Target: ABM domain-containing protein, MPYAVIARYRVAPEDTAVVRAALEKMRTHTLREPGNLLYILHTDPADPAIFTIYEQYADESGFEAHKNTPHFAEHILGTIFPRLTERVVSFGSVLD

Starting nanobody, numbered sequentially along the chain: QVQLVESGGGSVQAGGSLRLSCAASGSLSGIDVMGWFRQAPGKEREGVAALLTGNGITYYANSVKGRFTVSLDNAKNTVYLQMNSLKPEDTALYYCAALDLSIRRTTGPGGYDYWGQGTQVTVSA

All structures and outcomes here were computed, and no affinity was measured.

## Variant 1

With p.Leu52Tyr/p.Asn55Gly/p.Asp100Arg in place, predicted binding was about the same as for the starting design, which remained the incumbent. In CDR2, Tyr52 added hydrogen bonds to target Glu64 and Lys67, while Gly55 still bonded to target Asn68. In CDR3, the Arg100 backbone bonded to target Arg87. Losses, including binder Asp32's salt bridge to target Lys67, may have offset these gains.

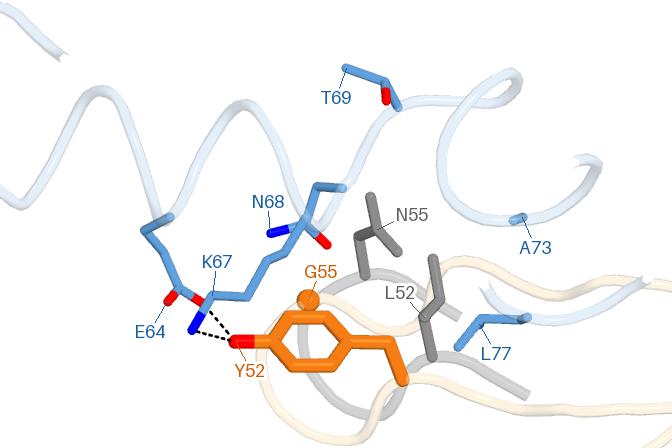
Substitutions p.Leu52Tyr/p.Asn55Gly, with old side chains gray, new ones orange, and target residues including Glu64, Lys67 and Asn68 blue. Throughout, dashed lines are the polar contacts of just the one model drawn; a bond that most other predictions lack is treated as absent in the text.

## Variant 2

Variant p.Thr107Trp/p.Gly108Ile/p.Gly110Asn was predicted to lower affinity and was set aside. In CDR3, Thr107 had rested against target Glu86, and both glycines had grazed target Leu84. The variant could not be placed reliably, leaving the cause unclear.

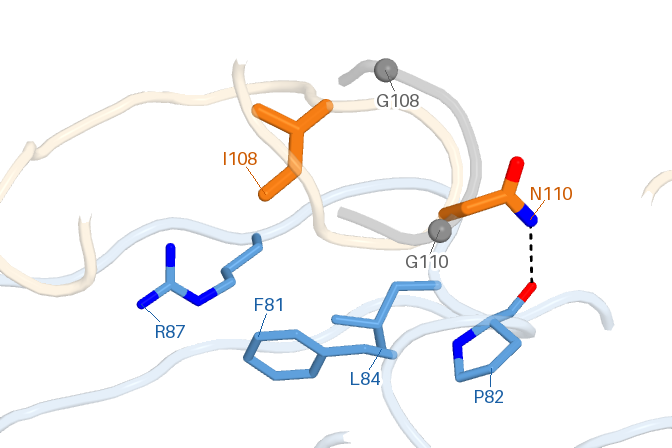
Substitutions p.Gly108Ile/p.Gly110Asn with target Phe81, Pro82 and Leu84.

## Variant 3

The p.Arg104Asp mutant was expected to bind far more avidly and became the incumbent. Arg104, in CDR3, had paired backbones with target Val89; the shorter aspartate instead touched target Ser90 and hydrogen-bonded to the target Phe91 backbone. Binder Arg105 took over the pairing, losing its salt bridge to target Glu86, and binder Ser102 bonded to target Lys67. This realignment along the target strand may explain the gain.

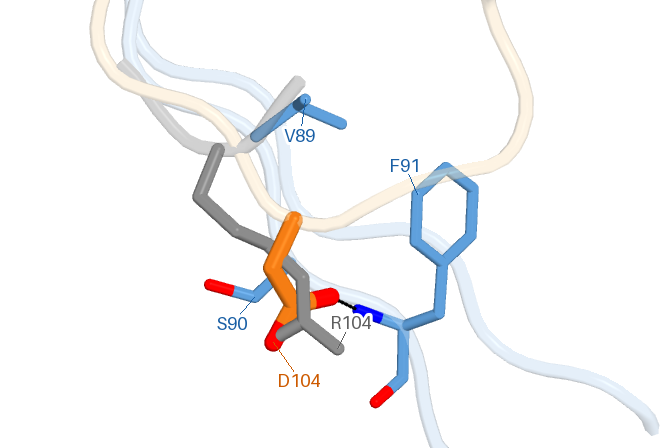
Substitution p.Arg104Asp with target Val89, Ser90 and Phe91.

## Variant 4

With p.Ser102Arg, modelled binding was far weaker than the incumbent's. The CDR3 arginine formed salt bridges with target Glu60 and Glu64, but replaced serine's hydrogen bond to target Lys67 with a close approach of positive charges. Bulk and repulsion plausibly outweighed the bridges.

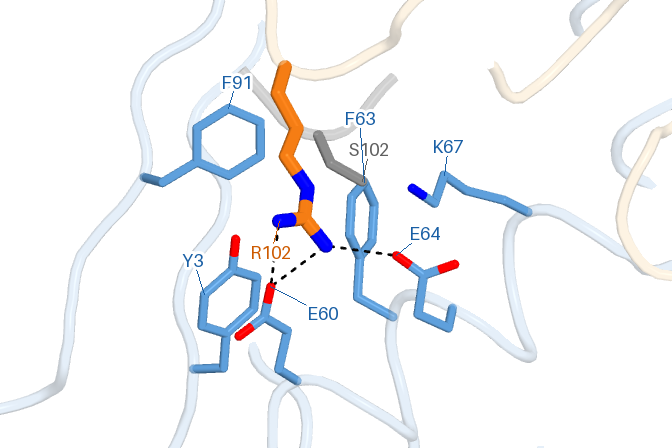
Substitution p.Ser102Arg with target Glu60, Glu64 and Lys67.

## Variant 5

Variant p.Gly108Leu was computed to be strongly affinity-lowering. Gly108 had skimmed target Leu84, Thr85 and Glu86; leucine found no lasting contact, and binder Tyr112 left target Phe81. CDR3 may need glycine's small size or backbone freedom here.

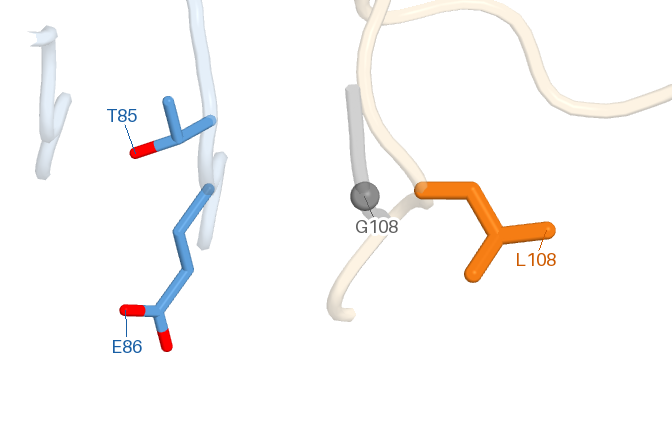
Substitution p.Gly108Leu with target Thr85 and Glu86.

## Variant 6

The p.Leu52Val/p.Thr107Tyr/p.Tyr112Met mutant was predicted to bind far less avidly than the incumbent. Binder Leu52 and Tyr112 had lain against target Asn68 and Phe81, respectively, and binder Thr107 had paired backbones with target Arg87. No dependable structure emerged to show what replaced these contacts.

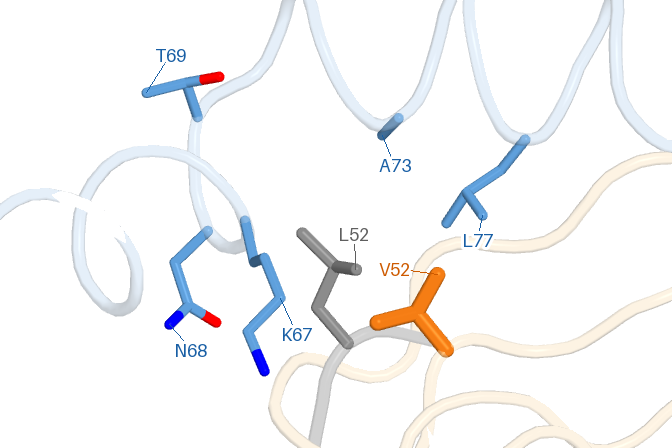
Substitution p.Leu52Val with target Asn68, Ala73 and Leu77.

## Variant 7

With p.Gly110Asn in place, predicted binding was stronger, and the substitution was carried forward. This CDR3 position kept its backbone pairing with target Leu84, while the new amide hydrogen-bonded to the backbone of target Pro82. That bond, impossible without a side chain, probably supplied the gain. The same substitution had shown no benefit among its companions in variant 2.

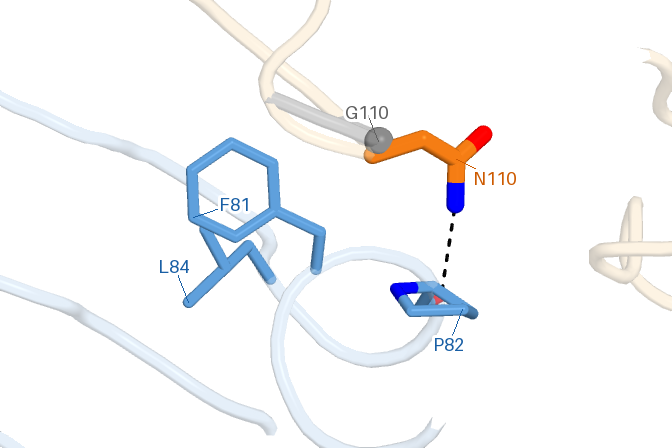
Substitution p.Gly110Asn with target Phe81, Pro82 and Leu84.

## Variant 8

Variant p.Asp32Glu/p.Ser102Asp/p.Pro109Ile was predicted to lower affinity sharply. Asp32 in CDR1 and Ser102 in CDR3 had both engaged target Lys67, while binder Pro109 had brushed target Leu84 and Thr85. Although acidic residues can complement lysine, no trustworthy arrangement was found, and the loss went unexplained.

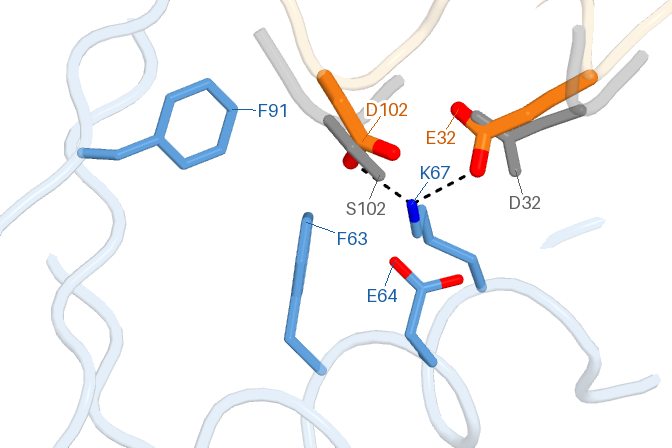
Substitutions p.Asp32Glu/p.Ser102Asp with target Glu64 and Lys67.

## Variant 9

The p.Ser102Arg mutant, now on the Asn110 background, was expected to bind less avidly than the incumbent. Arginine again bridged to target Glu64, but sacrificed the hydrogen bond to target Lys67 and sat near its like charge, suggesting the same poor trade.

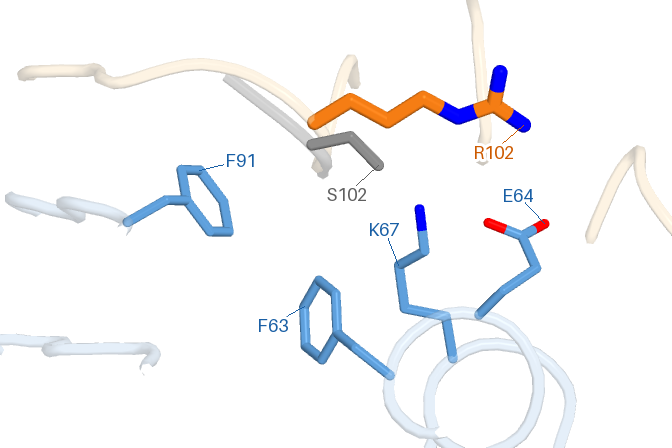
Substitution p.Ser102Arg with target Glu64, Lys67 and Phe91.

## Variant 10

With p.Asp32Tyr/p.Leu101Ser/p.Thr106Glu, computed binding was far weaker than the incumbent's. The binder gave up the charge that paired with target Lys67, the leucine that met target Lys67 and Phe72, and the threonine beside target Val88. Any could have mattered, as the new complex was too uncertain to interpret.

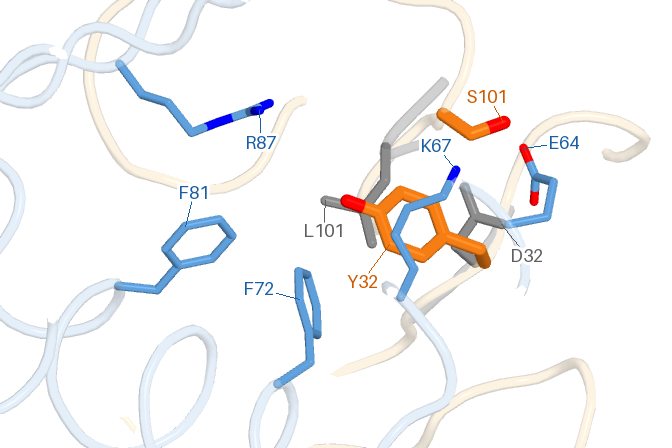
Substitutions p.Asp32Tyr/p.Leu101Ser with target Lys67, Phe72 and Phe81.

## Variant 11

Variant p.Arg105Asn was modelled as strongly affinity-lowering. Binder Asn105 paired backbones with target Arg87 instead of Val89. Binder Asp104 lost target Ser90 and Phe91, and binder Ser102 lost its bond to target Lys67. CDR3 appeared to have slipped into a less favorable alignment.

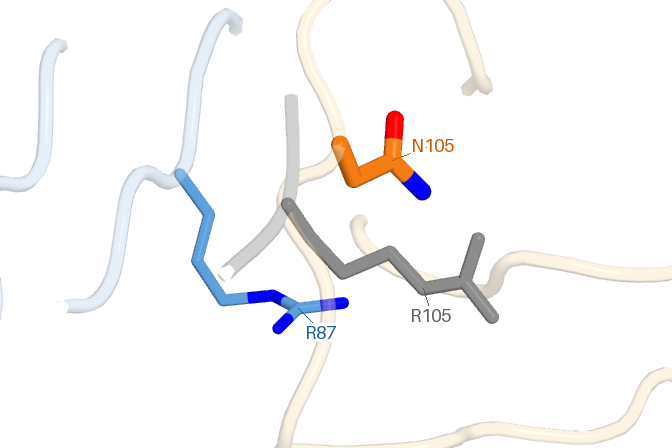
Substitution p.Arg105Asn with target Arg87, the old binder overlaid on the new pose.

## Variant 12

The p.Leu52Arg/p.Ser102Gly/p.Asp104Arg mutant was expected to bind much less avidly than the incumbent. The replaced side chains had contacted target Asn68 from CDR2 and target Lys67, Ser90 and Phe91 from CDR3. Without a reliable model, no single substitution could be blamed.

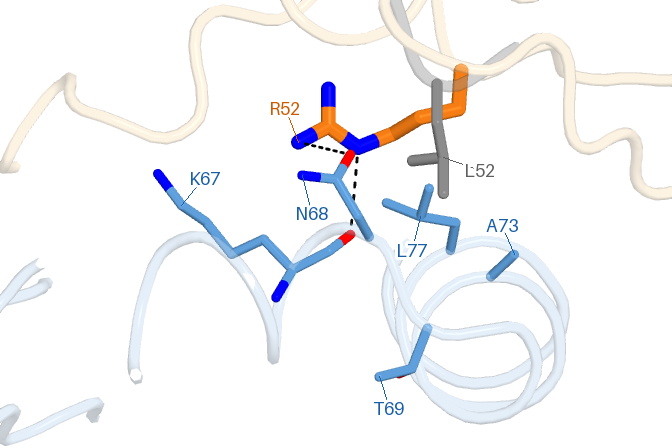
Substitution p.Leu52Arg with target Lys67, Asn68 and Ala73.

## Variant 13

With p.Ile103Val/p.Asp104Arg/p.Asp113Asn in place, predicted binding was stronger, and this CDR3 variant became the incumbent. Restored Arg104 reclaimed the backbone pairing with target Val89 from binder Arg105 and lay against target Phe91. The backbones of binder Gly54 and Leu101 gained bonds to target Asn68 and Arg87, respectively. Binder position 103 remained marginal and 113 still lacked a stable contact, so the contacts did not reveal why reversing variant 3 helped in this combination.

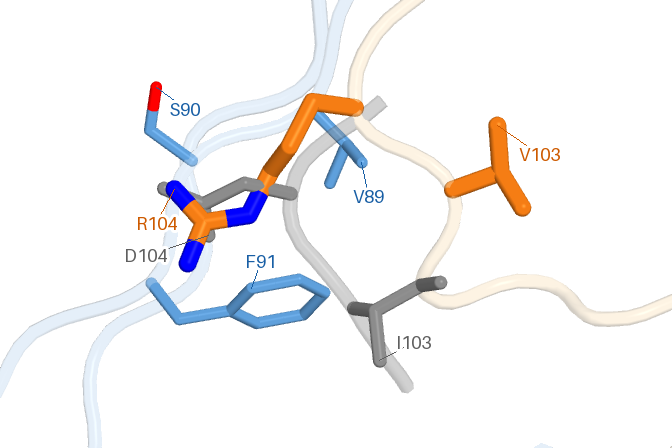
Substitutions p.Ile103Val/p.Asp104Arg with target Val89, Ser90 and Phe91.

## Variant 14

Variant p.Gly54Lys/p.Thr107Gln/p.Asn110Val was predicted to reduce affinity greatly. In CDR2, Lys54 exchanged a backbone bond to target Asn68 for a salt bridge with target Glu64. Binder Val110 lost asparagine's backbone pairing, by then with target Phe81, while binder position 107 stayed peripheral. The lost backbone bonds may have mattered more than the bridge.

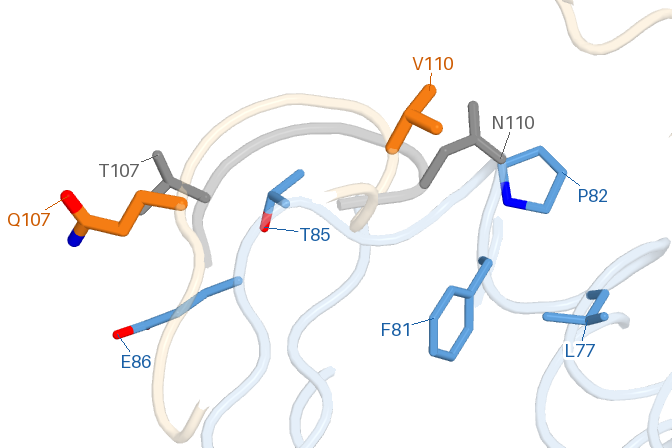
Substitutions p.Thr107Gln/p.Asn110Val with target Phe81, Thr85 and Glu86.

## Variant 15

The p.Gly54Ala/p.Leu101Trp/p.Thr106Gly mutant was computed to bind far less avidly than the incumbent. Binder Trp101 extended leucine's contacts to target Phe63, Val89 and Phe91, but lost the backbone bond to target Arg87; binder Gly106 kept its own. Binder Ala54 no longer bonded to target Asn68. Broader hydrophobic contact apparently could not compensate.

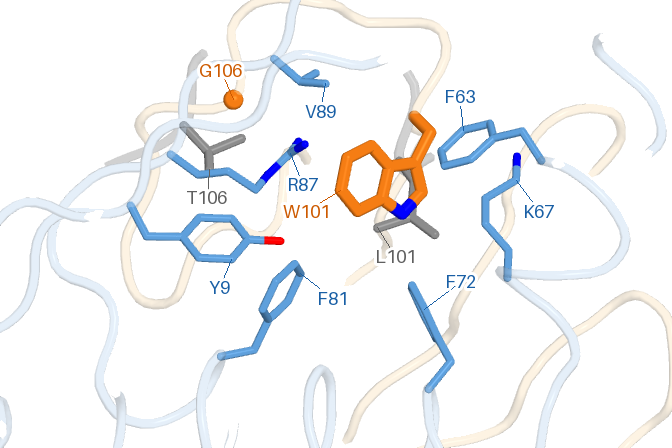
Substitutions p.Leu101Trp/p.Thr106Gly with target Phe63, Phe72, Phe81 and Arg87.

## Variant 16

With p.Leu101Phe/p.Arg105Glu/p.Gly108Ala, modelled binding was much weaker than the incumbent's. Binder Phe101 preserved leucine's contacts. However, binder Glu105 put a negative charge beside target Glu86, where arginine had formed a salt bridge, and binder Ala108 lost the backbone pairing with target Thr85. Both were plausible causes, though neither was isolated.

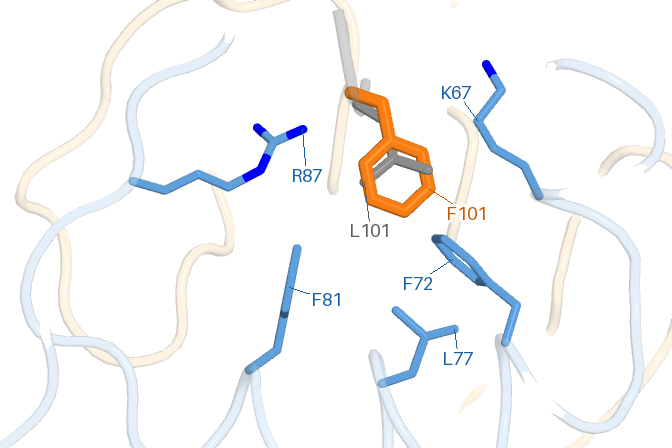
Substitution p.Leu101Phe with target Lys67, Phe72 and Phe81.

## Variant 17

Variant p.Asn55Val/p.Ile57Gln/p.Asn110Tyr was predicted to be strongly affinity-lowering. In CDR2, Val55 could not reproduce asparagine's hydrogen bond to the target Asn68 backbone, and polar Gln57 gave up most of isoleucine's contact with target Thr69 and Pro70. Binder Tyr110 kept the pairing with target Phe81, tentatively implicating the CDR2 changes.

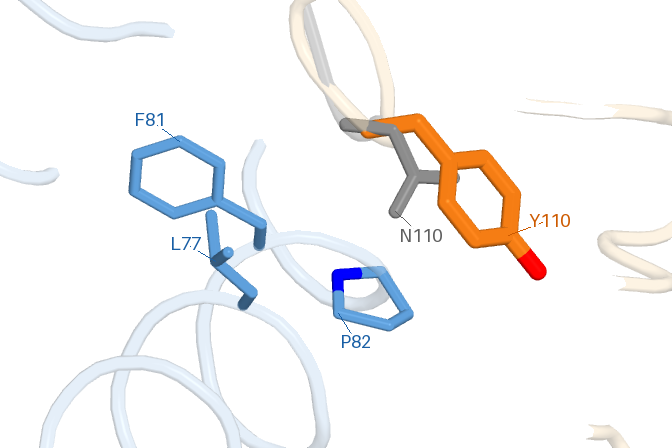
Substitution p.Asn110Tyr with target Leu77, Phe81 and Pro82.

## Variant 18

The p.Ser102Asn mutant was expected to bind less avidly than the incumbent and was not kept. Both serine and asparagine rested against target Phe91, so the contacts did not explain the decline.

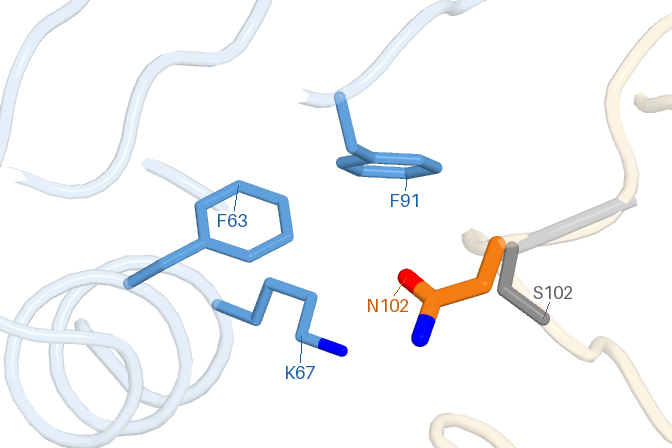
Substitution p.Ser102Asn with target Phe63, Lys67 and Phe91.

## Final design

The best design was variant 13: QVQLVESGGGSVQAGGSLRLSCAASGSLSGIDVMGWFRQAPGKEREGVAALLTGNGITYYANSVKGRFTVSLDNAKNTVYLQMNSLKPEDTALYYCAALDLSVRRTTGPNGYNYWGQGTQVTVSA

It differed from the start by p.Ile103Val/p.Gly110Asn/p.Asp113Asn, position 104 having returned to arginine. Its interface was modelled with confidence, and its predicted binding was far stronger than the starting design's.

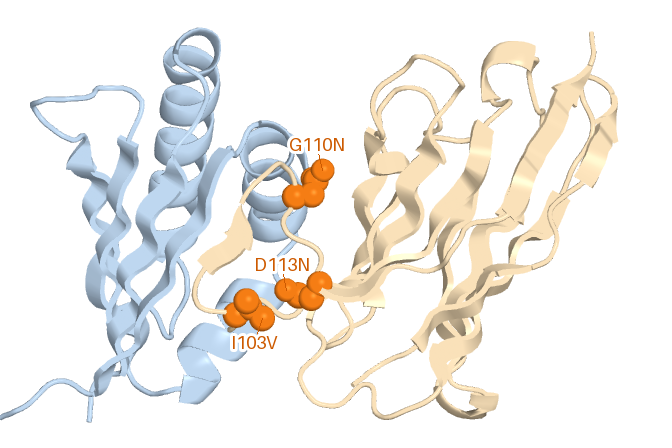
The final complex, with the target pale blue, the binder pale orange, and side chains differing from the start as orange spheres.

The predictions favored a CDR3 that followed the target's backbone: binder Arg104, Thr106, Gly108 and Asn110 paired with target Val89, Arg87, Thr85 and Phe81, respectively. Single substitutions supported small Ser102, flexible Gly108, the Asn110 amide and Arg105, whose positive charge finally faced target Glu86. Binder position 104 accepted aspartate or arginine, depending on context.

Along the target's helices, the favored design kept aliphatic side chains: binder Val33 against target Leu77, Ile57 against target Pro70, Leu99 against target Phe81, and Leu101 against target Phe72 and Phe81. Binder Tyr59 added aromatic contact, while binder Asp32 offered a negative charge to target Lys67, and binder Gly54 and Asn55 hydrogen-bonded to target Asn68. None of these was tested alone.

The predictions disfavored enlarging binder positions 102 or 108, replacing Arg105, and combinations that gained a salt bridge or aromatic bulk at the expense of existing backbone hydrogen bonds.